# Side-chain substitutions in a minibinder for a Sphingobacterium response regulator

The target is a response regulator from Sphingobacterium.

Target sequence: MPHNLKCLIIEDEPLAIKKISEYIRMFPSFSITGTIRDIEDPARFAIDLRATDILFLDLVVSGGIIETLEEYIAGIPFLIVTSAISKRDYPSFVKERSHYALQKPISPEMFRECIAELFNMC

Starting minibinder: RRAVFSAGSGGDAFKGLSPEARERYFALRAFFIELLDEALTQDYSPEFRRMLEDTRRVALAPQ

Co-folded model of the target and the binder:
């Protein structure tokens, strides 16, 4: 049985990782299971992705092609996009599924509102 | 502006999610509310308590 909701961060910028991590830690209900800074070989973290409840995904990340993540994140109920790029430029696999956009720069208020709304999407 | 939810075309909040992910949503929502209620029994600062209470209120609000 899980004791916390499992959060995983895909982001290559250290200051962004630190900020997102600090926001996640505002909630005692959450744990951070990992941080992925390079997606060159997504299979390396397939188990971690399958176990993830909430994925924080920067669409501009080092080492690979973002579309290769699609098969690994299909089972994750909560996708939070933390990219600076326009929503019109999101990959099709993101546009075609439910997601939340937290466009940078992310404030604590934006983060709190996002978390509150994650569980009221129906 | 706030965090923006996008359900995709058709207005189904669960569009594009596997049947497994949809089922996990309801289980995780119930678990999250339980954890919020547990946290609210503890002696936190007024600011942190308000944050937890507001989160709970929004999560339970009618659509």

Every binding outcome here comes from scoring the interface of a predicted structure, so structures and outcomes alike are computed rather than measured.

## Round 1: F48Y/A59H/A61T

If F48Y/A59H/A61T is applied to the starting binder, our first parent, predicted binding stays flat. In the binder's second helix, F48 rests on target P28. Tyrosine keeps that contact, reaches target M26 and F27, and hydrogen bonds to the M26 backbone. Binder H59 adds a bond to the backbone of target F119, while tail position 61 loses its bond to target N120. Gains and losses may cancel, and the parent stays.

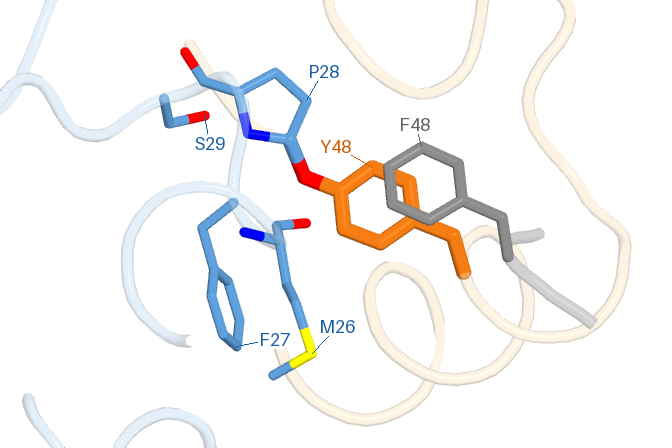
F48Y beside target M26, F27, P28 and S29, with the old side chain gray, the new one orange and target residues blue. In every panel, a dashed line is a polar contact in that particular model; some don't hold up in repeat predictions, and the text doesn't count them.

## Round 2: R2G/V4A

Next comes R2G/V4A, which is predicted to bind about as tightly as the parent. Both positions lie in the binder's opening loop, where R2 only grazes the target. V4 makes a backbone hydrogen bond with target A101 that alanine loses, apparently at little cost. Neither substitution is kept.

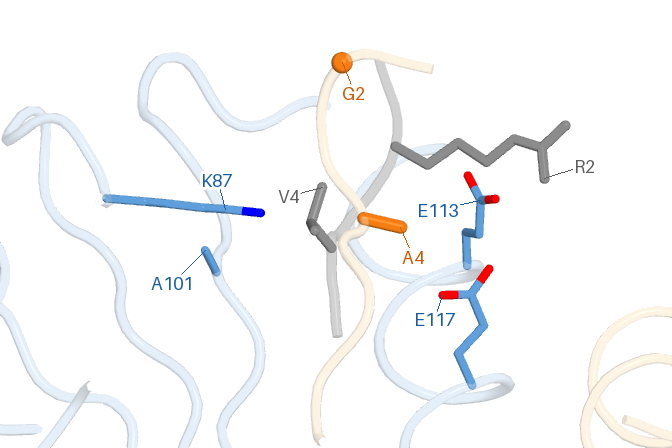
V4A and R2G near target K87, A101, E113 and E117.

## Round 3: R29A/L35M

R29A/L35M in the binder: likely a better binder than the parent, by prediction. In the first helix, R29 lies against target F119 and bonds to its backbone, whereas alanine touches target M121. The flexible methionine shifts position 35 from target S29 to P28, a plausibly better partner for a nonpolar side chain. Either change could be responsible, and both enter the new parent.

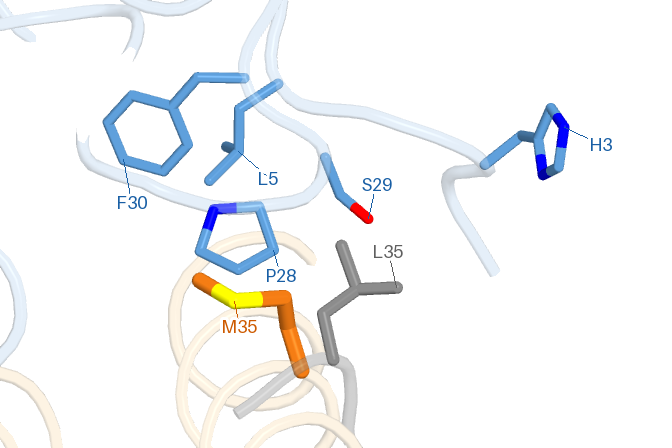
L35M with target H3, L5, P28, S29 and F30.

## Round 4: R2L/L17R

Versus the parent, R2L/L17R is predicted to bind far worse, and the variant cannot be placed reliably on the target. Binder R2 has no lasting contact to lose, while loop residue L17 sits lightly against target I76, P77 and R97. An arginine may be unwelcome beside those nonpolar residues and another positive charge. The pair is dropped.

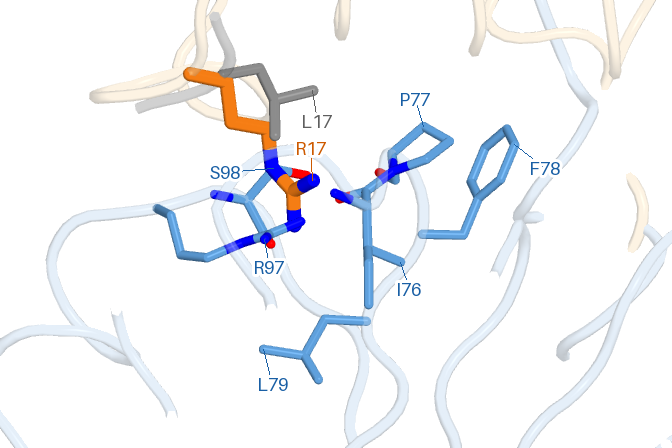
L17R laid onto the parent's pose, near target I76, P77, R97 and S98.

## Round 5: F5L/L52G

If the binder takes F5L/L52G, predicted binding falls steeply, leaving no convincing complex. In the parent, which stays, loop residue F5 leans on target Y100, and L52 just brushes target P28. Leucine removes an aromatic ring, and glycine may loosen the second helix, so there are plausible costs at both sites.

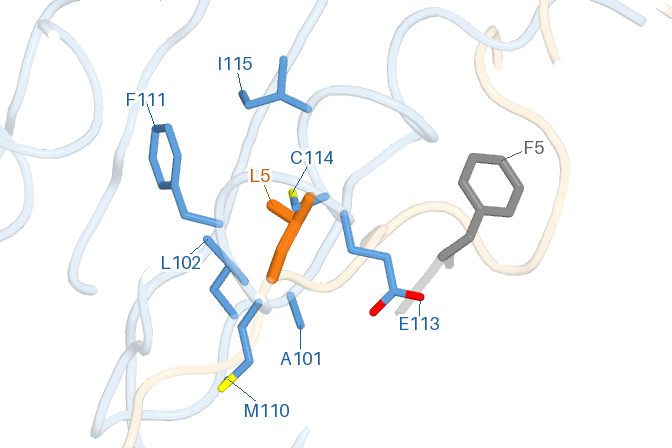
F5L laid onto the parent's pose, with target A101, L102, M110 and C114 among its neighbours.

## Round 6: F5Y/A29M

The variant under test is F5Y/A29M, modelled as a looser binder than the parent. With its added hydroxyl, the ring at binder position 5 moves from target Y100 to K87. Position 29 moves from target M121 to C122, and binder V58 loses its backbone bond to target N120. The larger side chains may disturb how the binder sits, and neither is kept.

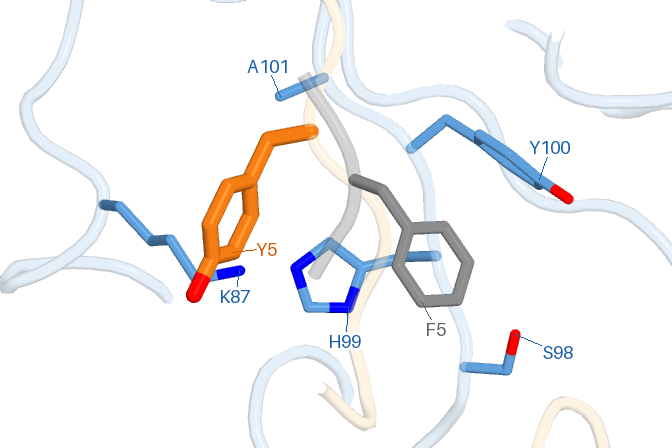
F5Y among target K87, S98, H99, Y100 and A101.

## Round 7: A29I/Q63N

A29I/Q63N in the binder: a far poorer predicted binder, with no dependable docking. In the retained parent, A29 touches target M121, and the terminal Q63 only skims target C122. Isoleucine branches close to the backbone and may fit this helical site badly, though its effect is not separated from that of Q63N.

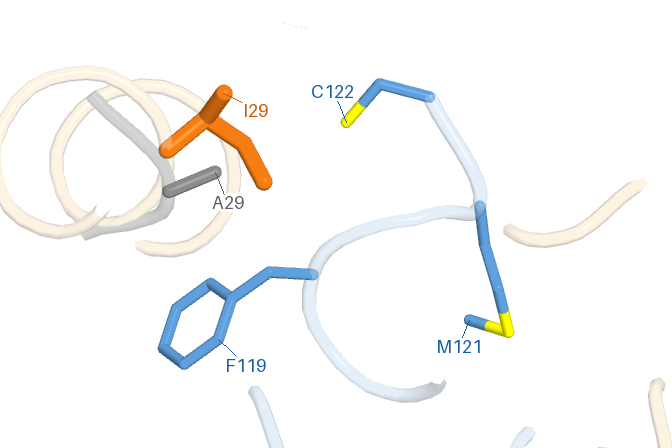
A29I beside target F119, M121 and C122.

## Round 8: R2K/F31Q

Against the parent, R2K/F31Q is expected to bind far worse, and no trustworthy bound structure emerges. R2K preserves the charge at a position without a steady partner. Binder F31, in the first helix, spreads across target P2, H3, N4, L5 and S29. Trading that broad ring for a polar amide is the likelier cause, and the parent stands.

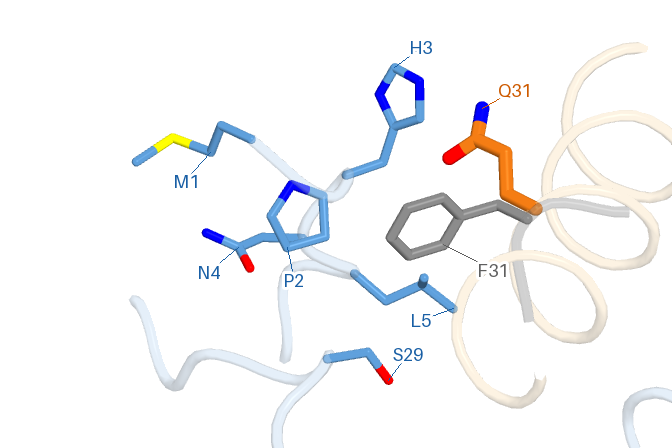
F31Q against target M1, P2, H3, N4, L5 and S29.

## Round 9: S18N/A21L

If S18N/A21L is applied, computed binding drops sharply. Binder loop position 18 has no stable target contact before or after. Early in the first helix, the small A21 fits against target G75, whereas leucine meets P77. Binder A13 and K15 also lose their backbone bonds to target S98, suggesting that extra bulk displaces the preceding loop. Both substitutions are discarded.

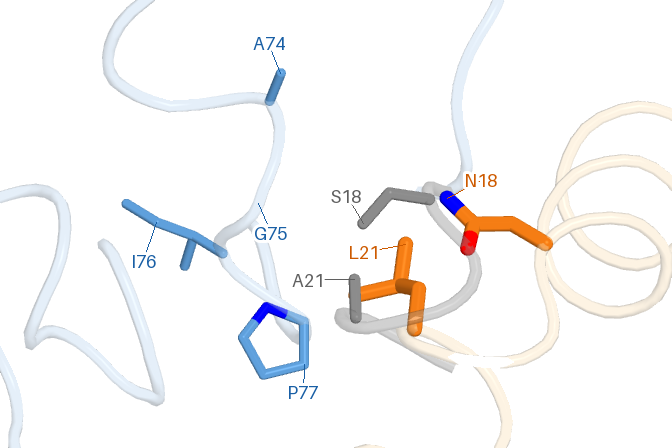
A21L and S18N near target A74, G75, I76 and P77.

## Round 10: L17D/S18W

Here the candidate is L17D/S18W, predicted to bind far more loosely than the parent and lacking a credible placement. Aspartate puts a charge where binder L17 lightly meets target I76, P77 and R97, and tryptophan adds a large ring next door. Either could upset the loop leading into the first helix, so the cause stays open and the parent is unchanged.

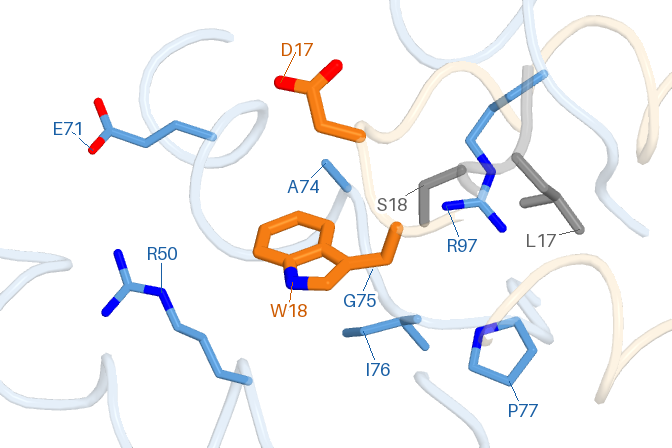
S18W and L17D laid onto the parent's pose, near target A74, G75, I76, P77 and R97.

## Round 11: A13P/V58Q

A13P/V58Q in the binder: a far better binder than the parent, according to the prediction. In the second helix, V58 lies against target A116 and E117, with a backbone bond to N120. Glutamine preserves these and adds hydrogen bonds to target R112, E117 and the E113 backbone. Its amide can both donate and accept, which suits a patch of mixed charge. Binder T55 also gains a bond to target R112.

Proline keeps position 13's backbone bond to target S98 and may stiffen the loop. The credit cannot be divided, and both substitutions carry forward.

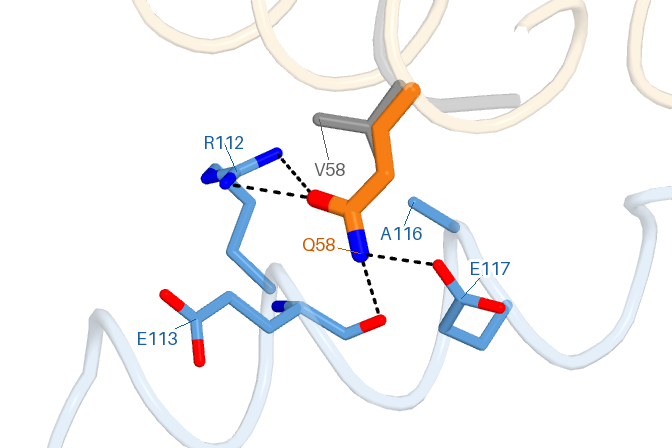
V58Q with target R112, E113, A116 and E117.

## Round 12: A27R/M51Q/L52G

Versus the new parent, A27R/M51Q/L52G is modelled to bind far worse, with no settled position on the target. Binder M51 nestles against target M26, F27 and R112, packing that the more polar glutamine may weaken. Binder A27 and L52 hardly reach the target, but this is another steep loss involving L52G, consistent with a destabilized helix. None is kept.

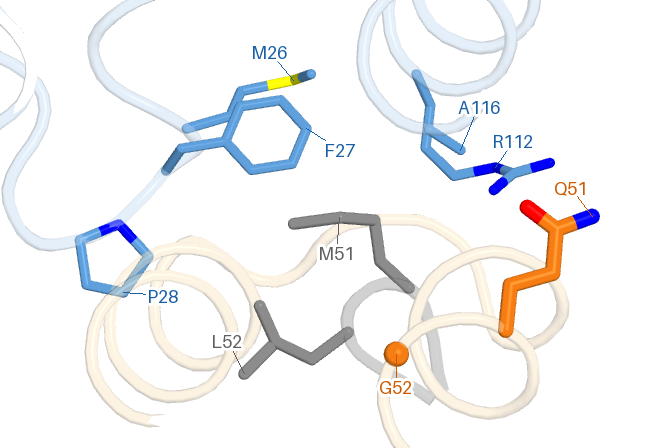
M51Q and L52G laid onto the parent's pose, beside target M26, F27, P28, R112 and A116.

## Round 13: S6L/Q63H

If S6L/Q63H goes into the binder, expected binding holds level. Loop position 6 loses its backbone bond with target H99, and binder F5 slips off target Y100. At the tail, histidine keeps Q63's packing with target N120 and C122 while adding hydrogen bonds to them. One end may compensate for the other, and the parent remains.

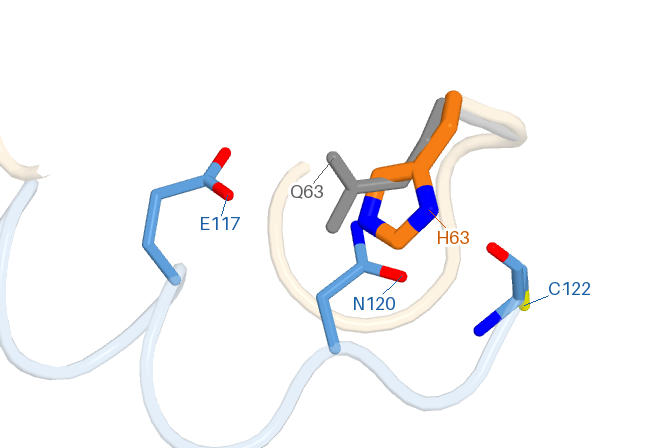
Q63H next to target E117, N120 and C122.

## Round 14: R2V/P13E/L17N

This time it is R2V/P13E/L17N, a far looser binder by prediction, with a shifted pose. Binder V2 gains packing on target M110 and E113, and N17 bonds to target S98. However, binder positions 13 and 15 lose their backbone bonds to that same serine. The new contacts seem to reflect a less favorable loop arrangement, and the variant is set aside.

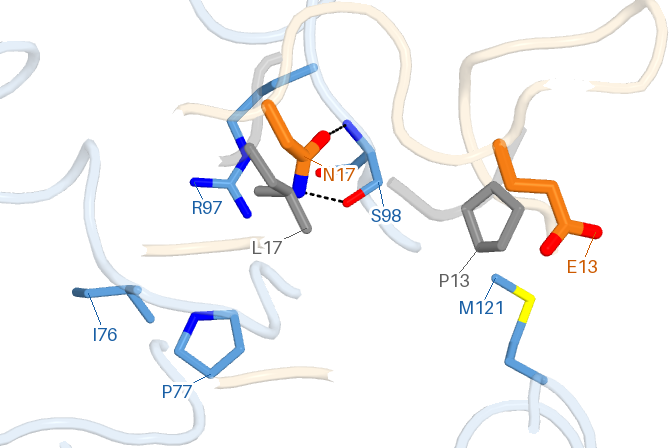
L17N and P13E near target I76, P77, R97, S98 and M121.

## Round 15: V4N/S18T/A29R

V4N/S18T/A29R in the binder: predicted to be a better binder than the parent. Where V4 only grazes target A101, asparagine pairs with it backbone to backbone, rests on target Y100 and hydrogen bonds to K87, a natural partner for an amide. Binder T18 settles onto target A74 and G75, with a backbone bond to A74.

Arginine returns to position 29 and recovers its contacts with target F119. Both directions of that swap have now accompanied gains, so neither residue is clearly superior. All three substitutions pass to the new parent.

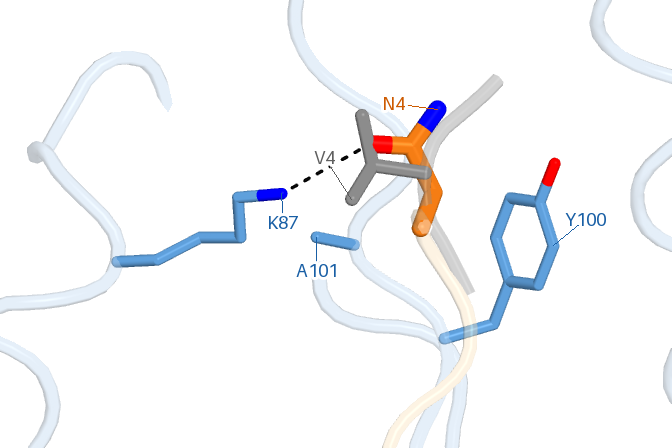
V4N with target K87, Y100 and A101.

## Round 16: N4D/F5I

Compared with the parent, N4D/F5I is computed to bind worse. Although aspartate could in principle pair with target K87, it moves to target Q103 and M110. Binder F5 lies on target S98, H99, Y100, L118 and M121, whereas isoleucine occupies a different patch at L102, M110, E113 and C114. The loop appears to slide into a poorer register, and the parent is retained.

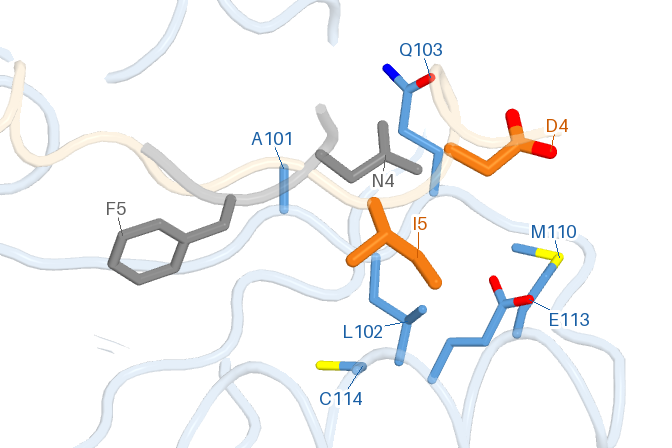
F5I and N4D, with the parent laid onto the new pose, near target L102, Q103, M110, E113 and C114.

## Round 17: F5R/R29M/E34A

If F5R/R29M/E34A is applied, predicted binding goes down a long way. Binder R5 still touches target Y100 and bonds to the E117 backbone, but gives up the ring's other packing. Binder M29 lies along target F119, N120 and M121 without arginine's hydrogen bond. Binder E34 has only a faint contact with target M1 to lose. Lost aromatic packing plausibly contributes, and nothing carries forward.

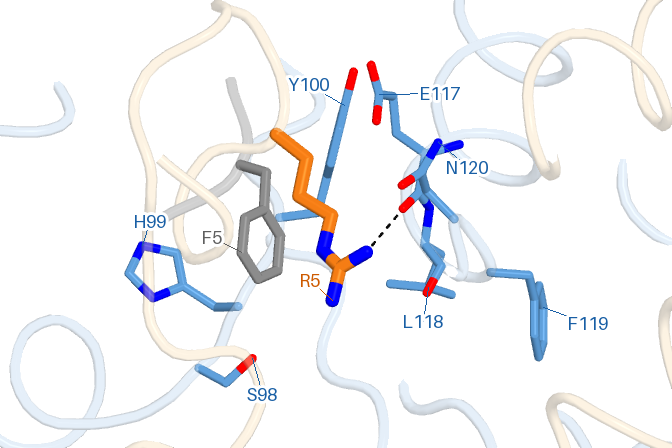
F5R among target S98, H99, Y100, E117 and L118.

## The final design

The best predicted binder in the series comes from round 15. It carries V4N/A13P/S18T/L35M/V58Q and ranks far above the start, with a confidently modelled interface.

Final sequence: RRANFSAGSGGDPFKGLTPEARERYFALRAFFIEMLDEALTQDYSPEFRRMLEDTRRQALAPQ

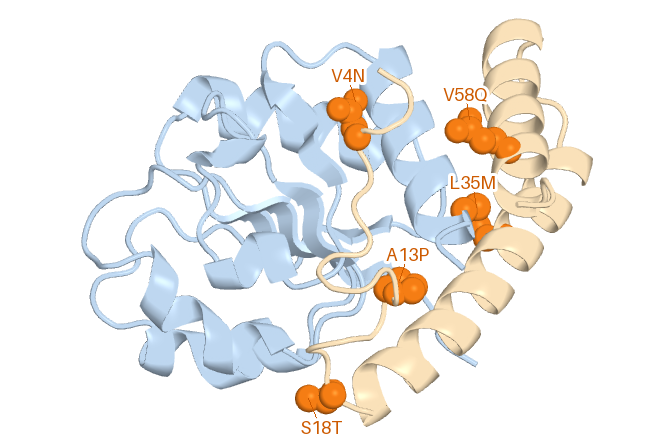
The whole final complex, with the target pale blue, the binder pale orange and side chains that differ from the start as orange spheres.

## What this target wants from a binder

The predictions favor a large hydrophobic face on the first helix. Binder Y25, L28, F31 and F32 cover a surface that includes target L5, F78 and F119, while binder R24 forms a salt bridge with target D53. Of these binder positions only F31 is varied, so the case for the others rests on contacts.

On the second helix, they favor nonpolar M51 against target M26 and F27, with polar T55 and Q58 bonding to the patch around target R112 and E117. In the opening loop, the preferred combination is an amide at 4, phenylalanine at 5, proline at 13, leucine at 17 and threonine at 18.

The modelled losses argue against replacing binder F5 or F31, putting polar or charged residues at 17, enlarging A21, or placing glycine at 52. At 29, alanine and arginine appear in improved variants, methionine and isoleucine only in poorer ones. Because every round combines substitutions, each single-position preference remains an inference.